Fitting an antibody to a gamma-butyrobetaine hydroxylase-like domain

An arginine on one of the target's strands stands out in this site, offering both a positive charge and a long stem to pack against. The target is a gamma-butyrobetaine hydroxylase-like N-terminal domain-containing protein from a Planctomycetaceae bacterium, and the binder is an antibody Fv. All structures and binding effects here are computed, not measured.

Target sequence: MPTVEPTQLTRLDDGALRIAWSNGEVRKYTVQELRSRCPCATCRQEAVASDAEMFPVLSVGGQEKLQIVRMTPMGNYAYAIEFSDGHNTGIYSLTLLVSLGEPDQ

Starting binder: VH: QVQLVQSGGEVKKPGASVKVSCKASGYTISDYPISWVRQAPGQGLEWMGWINDFFALTKYAQKVQGRVSMTIDTHTSTANMELRSLRSDDTAVYYCAKGSPQVTLLNGFDGMDVWGQGTTVTVSS VL: DVVMTQSPLSLPVTLGQPASISCRSSQSLLDSNGNTYLSWFQQRPGQSPRRLIYKVSNRASGVPDRFSGSGSGTDFTLKISRVEAEDVGVYYCMQGTHDPATFGGGTKVEIK

Computed backbone of the complex, before any changes:
């Protein structure tokens, strides 16, 4: 299968991420969506535990808005994304990123 | 007040390397790209490249590709540009400049709103 | 690389009179998203460059309103409505639409 690759990465004024893809799609990703969808082992285990409990505990930084601090390419297959809450263990595959966000056209 | 303060001038021999530093204050250095531009004596401006620390990306002008390295040290809020294998035609004033917050990596470049004071590098035998 | 051609190369002006600098690109600077990344910089004698105009016609913060930019496609103009003594220096256009970014050769503005 042809690999879909990012052709443009943009940090928007509200802190959201915008990715233009090689298949012509342009998608916007909120910081909250990316944080809640972190694929790391800890976050997957917490998601499984939350499904077994009443409801998830939302961590909202009242006066401080959650932000992406850094995005680091991991080879040509993924990005490591670091958040302002200190969480930096998520490796977001390009396949995952293509499936997330909303169209921004 | 956003400010970029560069390291002092340097005199080098051909074949040597030079490292020009650019200390940022008044903002978080990794939030915006840093461009490097040079100006040979009596000549115009030449774009050398930029570094976007947020996306961990660098881009170098073809003329200096292979001889230049650009890095960001977030601990000291300092951008560094190293130019290796110096030649006499590398004699120039070297500037760092801060990019725009809305810089689009591969499809456009709208930056250089704050400039450093310049660093004179002289390469002579 | 996109070639940026400025004219004139030297522009002697009288204080209080208008001045106009032309910049022409070897390729259209309009990108597929409708953006045109054409900037103008001023370099006063002995100083670092200062951005005057970005995206063709937007004045940078702190730039006097006697400076204006216009143009589209391949032809661009910087105008100074009334030249002041502090406007002496070299003016550069720069395109950022195409990789790599490229500067014009400069226009030296000086008082007659």
């Amino acid at each position: 299968m042809p690999t879909v690759e990012p052709t443009q990465l943009t940090r928007l004024d509200d802190g959201a991420l915008r990715i233009a893809w090689s298949n012509g799609e342009v998608r916007k990703y909120t910081v909250q969506e990316l944080r809640s969808r972190c694929p790391c082992a800890t976050c997957r285990q917490e998601a499984v535990a939350s499904d077994a409990e009443m409801f998830p505990v939302l961590s909202v930084g009242g006066q401080e808005k959650l932000q992406i601090v850094r995005m680091t390419p991991m080879g040509n297959y993924a990005y490591a994304i670091e958040f302002s809450d200190g969480h930096n263990t998520g490796i977001y595959s390009l396949t995952l990123l293509v499936s997330l966000g909303e169209p921004d056209q | 007040q956003v400010q970029l303060v560069q390291s002092g001038g340097e005199v080098k021999k051909p074949g040597a390397s030079v490292k020009v530093s650019c200390k940022a204050s008044g903002y978080t250095i990794s939030d915006y790209p840093i461009s490097w531009v040079r100006q040979a004596p009596g000549q115009g401006l030449e774009w050398m490249g930029w570094i976007n620390d947020f996306f961990a990306l660098t881009k170098y002008a073809q003329k200096v590709q292979g001889r230049v390295s650009m890095t960001i040290d977030t601990h000291t809020s300092t951008a560094n540009m190293e130019l290796r294998s110096l030649r006499s035609d590398d004699t120039a004033v070297y500037y760092c400049a801060k990019g725009s917050p809305q810089v689009t990596l591969l499809n456009g470049f709208d930056g250089m709103d704050v400039w450093g004071q310049g660093t004179t590098v002289t390469v002579s035998s | 690389d996109v070639v940026m051609t400025q004219s004139p190369l030297s522009l002697p002006v009288t204080l209080g009179q208008p001045a106009s600098i032309s910049c022409r690109s070897s390729q259209s600077l309009l990108d597929s998203n409708g953006n045109t990344y054409l900037s103008w910089f001023q370099q006063r004698p002995g100083q670092s460059p200062r951005r005057l105009i970005y995206k063709v016609s937007n004045r940078a913060s702190g730039v006097p309103d006697r400076f204006s930019g216009s143009g589209s496609g391949t032809d661009f103009t910087l105008k100074i409505s009334r030249v002041e003594a502090e406007d002496v220096g070299v003016y550069y256009c720069m395109q950022g639409t195409h990789d790599p970014a490229t500067f014009g050769g400069g226009t030296k503005v000086e008082i007659k």

Numbering runs sequentially along each chain. Binder residues are marked heavy or light, and all others belong to the target.

That arginine, R11, starts in a salt bridge with heavy D31. The heavy CDR-H2 loop lies against L9, R11, L17 and the stretch from I68 to T72, while CDR-H3 meets T7, Q8, L9 and D13. Each variant is made from the best design so far and compared with it.

Heavy S30, in CDR-H1, has no lasting contact with the target. Does S30->N damage binding? It doesn't; predicted binding is stable. The asparagine only grazes R11 and V69, probably too lightly to matter. Elsewhere, heavy F54 gains packing on M71 and heavy Q102 loses its hydrogen bond to D13.

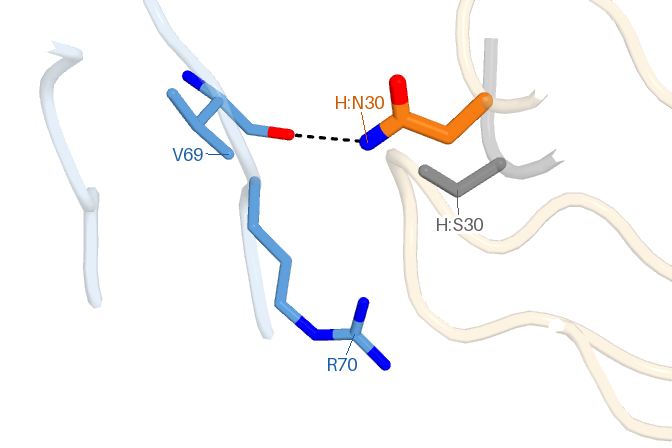
Heavy S30->N near V69 and R70, with the old side chain gray, the new one orange and target residues blue. In every panel, a dashed line is a polar contact in that particular model; only those that persist from model to model count as bonds in the text.

Heavy F54, in CDR-H2, packs against R11, I68, V69 and R70 and shares a backbone hydrogen bond with M71. Heavy P101, in CDR-H3, brushes R11. How do F54->H and P101->A together affect recognition? Predicted recognition suffers greatly, and no reliable pose emerges. Histidine may be too polar for this patch, or the loop may need proline's stiffness; the pair cannot tell us which.

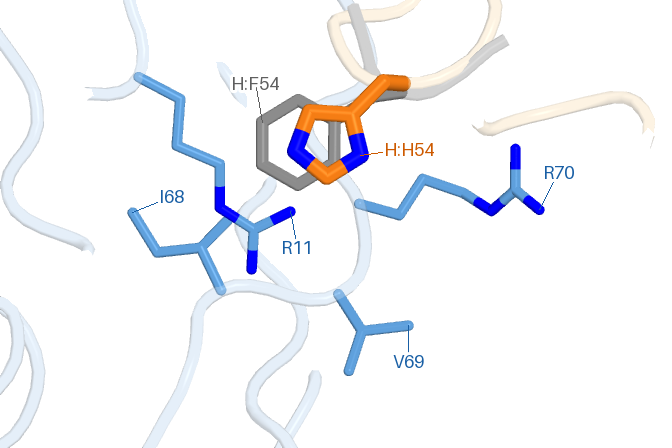
Heavy F54->H beside R11, I68, V69 and R70.

Another variant pairs heavy F54->Y, on the same patch, with light N33->Y, at a CDR-L1 residue that grazes Q8. Would a colleague be right to expect poorer binding? Yes, predicted binding is weaker. Heavy Y54 keeps most of the contacts but loses R70, and light Y33 only skims T7, Q8 and A20. The added hydroxyl may fit the patch poorly, though either mutation could be responsible.

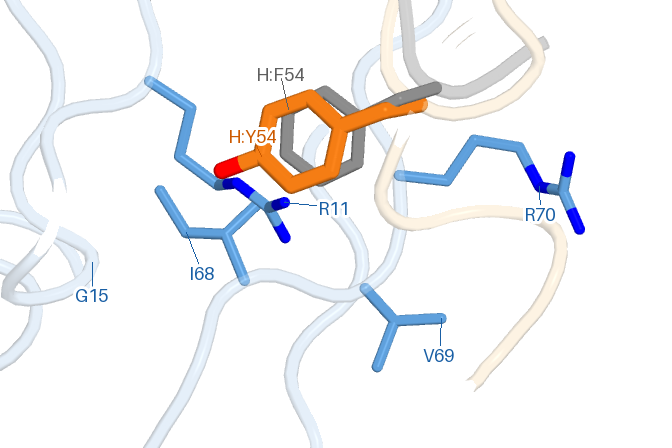
Heavy F54->Y among R11, I68, V69 and R70.

Do heavy S30->L and heavy F54->P, replacing the uninvolved serine and the closely packed ring, affect binding? They seem to: predicted binding weakens sharply, with no dependable pose. Proline is the natural suspect, but two simultaneous mutations leave that open.

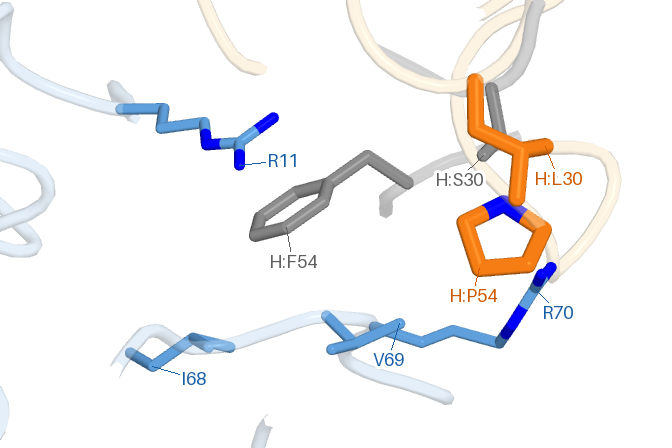
Heavy F54->P and S30->L overlaid on the earlier pose, near R11, I68, V69 and R70.

Does heavy F54->P alone, removing the ring between R11 and V69, damage binding? It does; predicted binding suffers heavily, again without a trustworthy pose. So proline suffices for the loss. It has little reach and no backbone NH, and probably disturbs both the packing and the pairing with M71.

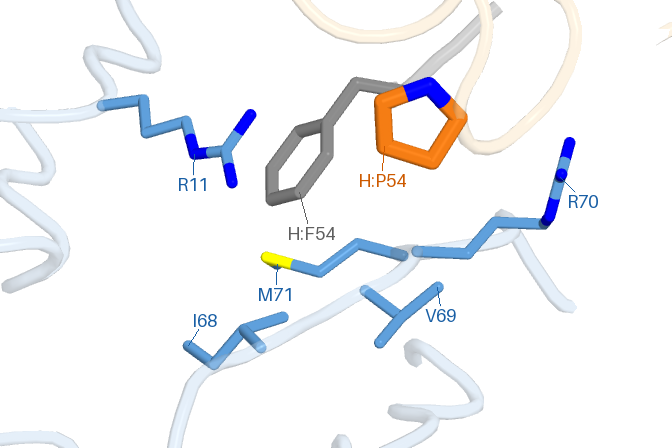
Heavy F54->P overlaid on the earlier pose, near R11, V69 and M71.

What happens to recognition when heavy D31->K reverses the charge facing R11 and heavy F54->L replaces the ring packed beside it? Predicted recognition looks essentially the same. Heavy K31 packs on R11 despite their like charges, while heavy L54 holds R11, I68 and the backbone bond to M71. The pose shifts: heavy Q102 trades its D13 hydrogen bond for packing on Q8, heavy V103 pairs with the L9 backbone, and heavy L105 reaches P6. These gains may offset the losses. The starting design remains the best so far.

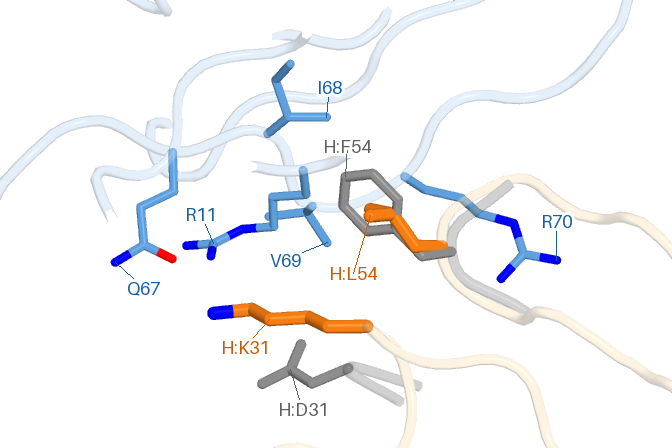
Heavy F54->L and D31->K near R11, I68, V69 and R70.

Heavy Q102, in CDR-H3, packs on D13 and hydrogen-bonds to it. Is it true that Q102->E binds more poorly? No, it is predicted to bind more strongly, and it becomes the best design so far. The glutamate leaves D13, as one might expect of two acids, and merely brushes T10. These contacts do not explain the gain.

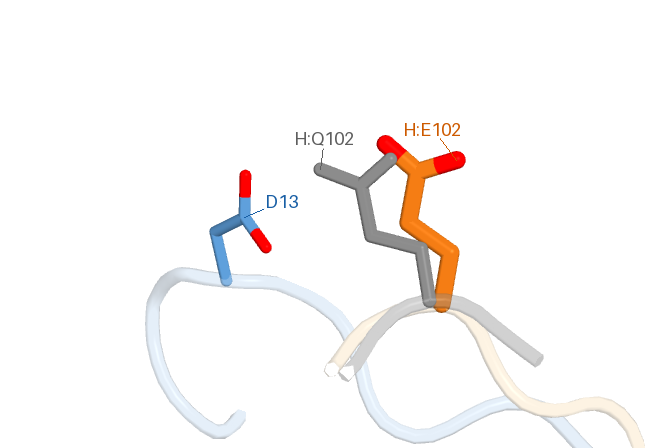
Heavy Q102->E near D13.

Does heavy F54->E, putting an acid where the ring meets R11 and I68 through R70, affect binding? It seems to: predicted binding weakens. The glutamate packs on R11, forms a salt bridge with it and keeps the M71 backbone bond, but loses I68, V69 and R70. The charge pair apparently cannot repay the missing nonpolar contact.

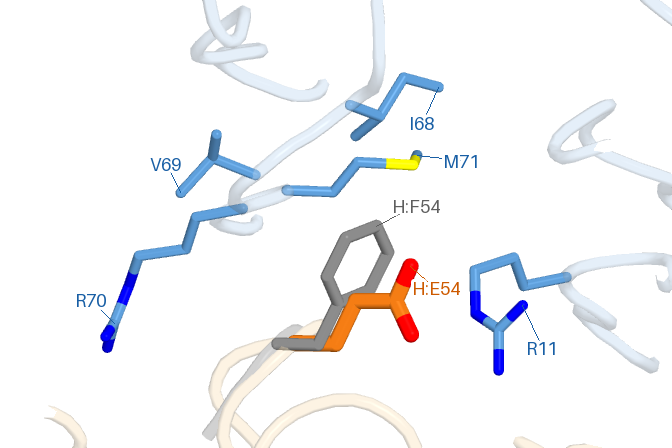
Heavy F54->E beside R11, I68, V69, R70 and M71.

Heavy A56, in CDR-H2, rests on T72. Does A56->G damage binding? It doesn't; modelled binding holds steady. Glycine only skims M71 and P73, which suggests that the alanine's methyl group contributes little.

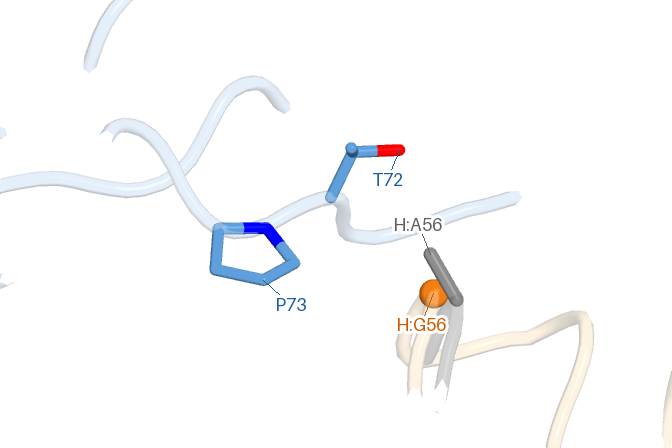
Heavy A56->G near T72 and P73.

Heavy N107, in CDR-H3, makes no steady contact with the target. What does N107->S do to recognition? The prediction hardly changes. Serine makes no lasting contact either, so the position probably lies outside the interface. The best design so far still carries only heavy Q102->E.

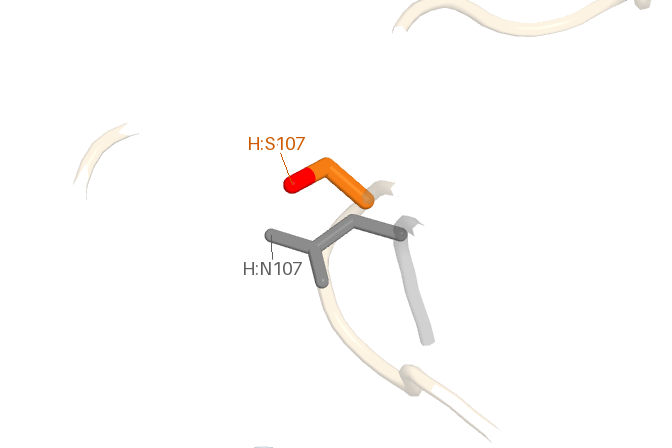
Heavy N107->S, with the old binder overlaid on the new pose and no target residue close enough to draw.

Heavy A56->S changes the residue resting on T72, and light N33->R changes one that now grazes Q8 and A20. Might a colleague fairly expect this pair to bind more poorly? No, predicted binding is stronger, and both mutations carry forward. Heavy S56 still packs on T72, adds hydrogen bonds to T72 and the M71 backbone, and pairs its own backbone with M71. Heavy F55 gains packing on T10, while light R33 hardly meets Q8. The contacts point toward serine, although this variant cannot divide the credit.

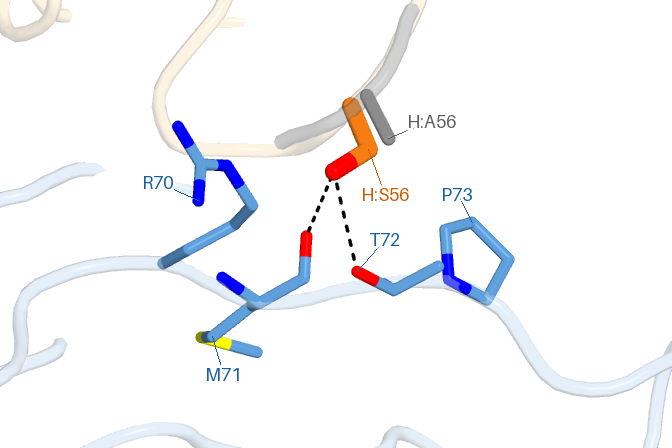
Heavy A56->S beside R70, M71, T72 and P73.

Does heavy S56->G, removing the side chain bonded to M71 and T72, affect binding? It seems to: predicted binding weakens. Glycine loses the hydrogen bonds and only brushes M71 and P73. Light R33 is still present, so serine itself appears to matter. Since glycine earlier matched alanine, the hydroxyl is the likely reason.

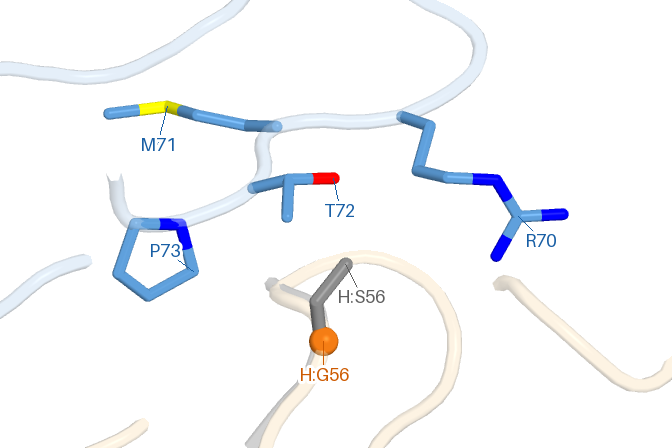
Heavy S56->G beside R70, M71, T72 and P73.

In the best design so far, heavy E102 packs on Q8 and heavy V103 pairs with the L9 backbone. Do E102->M and V103->N damage binding? They do; predicted binding falls steeply, and no convincing pose is found. Valine favors an extended backbone more than asparagine does, so the pairing may be upset, but losing the glutamate could also be the cause.

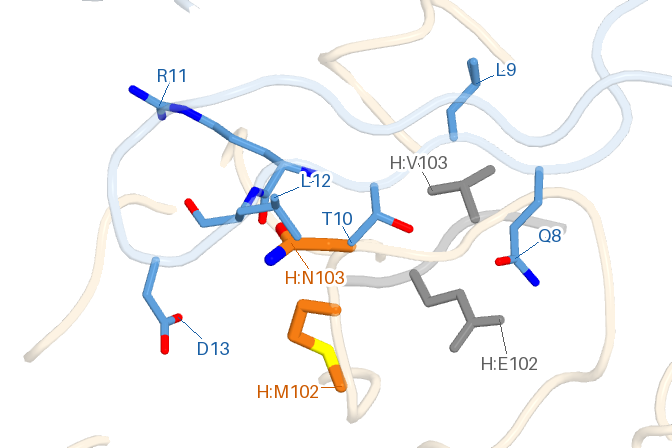
Heavy V103->N and E102->M overlaid on the earlier pose, along Q8 through D13.

How does recognition respond when heavy E102->Q restores glutamine at the Q8 contact and heavy T104->L changes a residue that skims T7 and Q8? Predicted recognition suffers greatly, leaving the pose uncertain. The reversal undoes an earlier gain, yet the starting design tolerates glutamine, so a bulky leucine at this polar spot may share the blame.

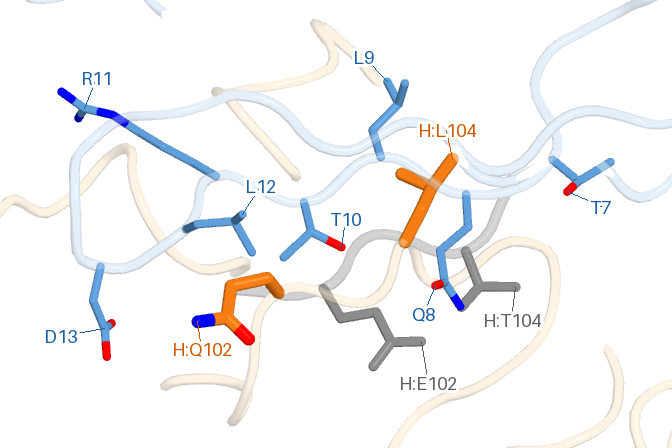
Heavy E102->Q and T104->L overlaid on the earlier pose, along T7 through D13.

Is it true that heavy T104->N, alone at that light contact with T7 and Q8, binds more poorly? No, predicted binding is stronger, making this the best design so far. The asparagine hydrogen-bonds to Q8, and that polar match plausibly outweighs the loss of the backbone-to-backbone bond between heavy S56 and M71.

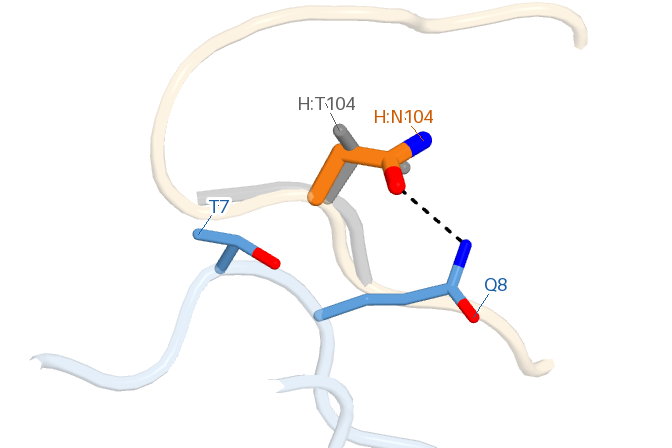
Heavy T104->N beside T7 and Q8.

Heavy D53, in CDR-H2, forms a salt bridge with R70 and also bonds to it through the backbone. Does D53->Y affect binding? In the prediction, it doesn't appear to. Tyrosine keeps the backbone bond and packs on R70, while heavy S56 gains a hydrogen bond to R70 and heavy E102 gains one to Q8. Together these may replace the salt bridge. The aspartate stays.

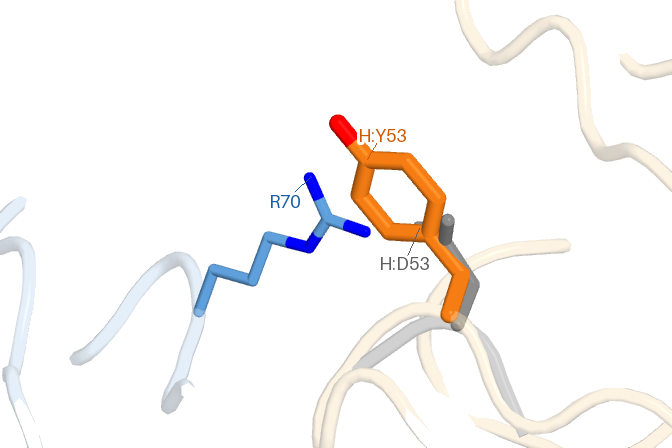
Heavy D53->Y beside R70.

Does heavy F54->D, exchanging the ring on R11 and I68 through R70 for a short acid, damage binding? It does; predicted binding suffers severely, and no reliable pose remains. Aspartate probably brings charge into the nonpolar patch without even glutamate's reach toward R11.

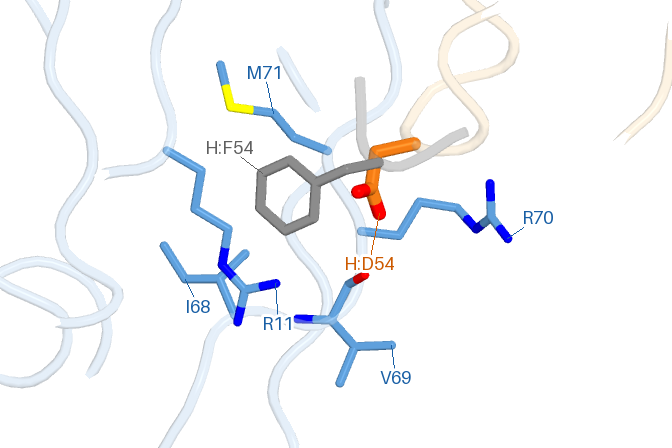
Heavy F54->D overlaid on the earlier pose, near R11, I68, V69, R70 and M71.

The best design overall carries heavy A56->S, Q102->E and T104->N, plus light N33->R. It is predicted to bind far better than the start, with a confidently modelled interface.

Final binder: VH: QVQLVQSGGEVKKPGASVKVSCKASGYTISDYPISWVRQAPGQGLEWMGWINDFFSLTKYAQKVQGRVSMTIDTHTSTANMELRSLRSDDTAVYYCAKGSPEVNLLNGFDGMDVWGQGTTVTVSS VL: DVVMTQSPLSLPVTLGQPASISCRSSQSLLDSRGNTYLSWFQQRPGQSPRRLIYKVSNRASGVPDRFSGSGSGTDFTLKISRVEAEDVGVYYCMQGTHDPATFGGGTKVEIK

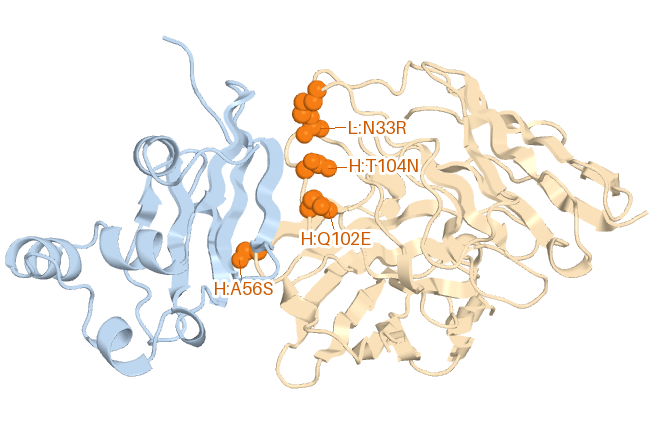
The final complex, with the target pale blue, the binder pale orange and the mutated side chains as orange spheres.

The predictions favor a nonpolar side chain at heavy 54, against R11, I68, V69 and R70. Phenylalanine serves well, and leucine is tolerated in the one pairing tried. Beside it, heavy F55 covers L9, L17 and M71, though it is never varied, and heavy 56 prefers a small hydroxyl that can bond to M71 and T72. Acids at heavy 31 and 53 pair with R11 and R70, but each can be replaced when other contacts form.

Along the strand from T7 to T10, the predictions favor glutamate at heavy 102 and asparagine at heavy 104, both meeting Q8, with heavy V103 and L105 pairing backbone to backbone with L9 and T7. They argue against proline or acids at heavy 54 and glycine in place of heavy S56. With less certainty, because these mutations come in pairs, they also discourage histidine or tyrosine at heavy 54, alanine at heavy 101, methionine at heavy 102, asparagine at heavy 103 and leucine at heavy 104.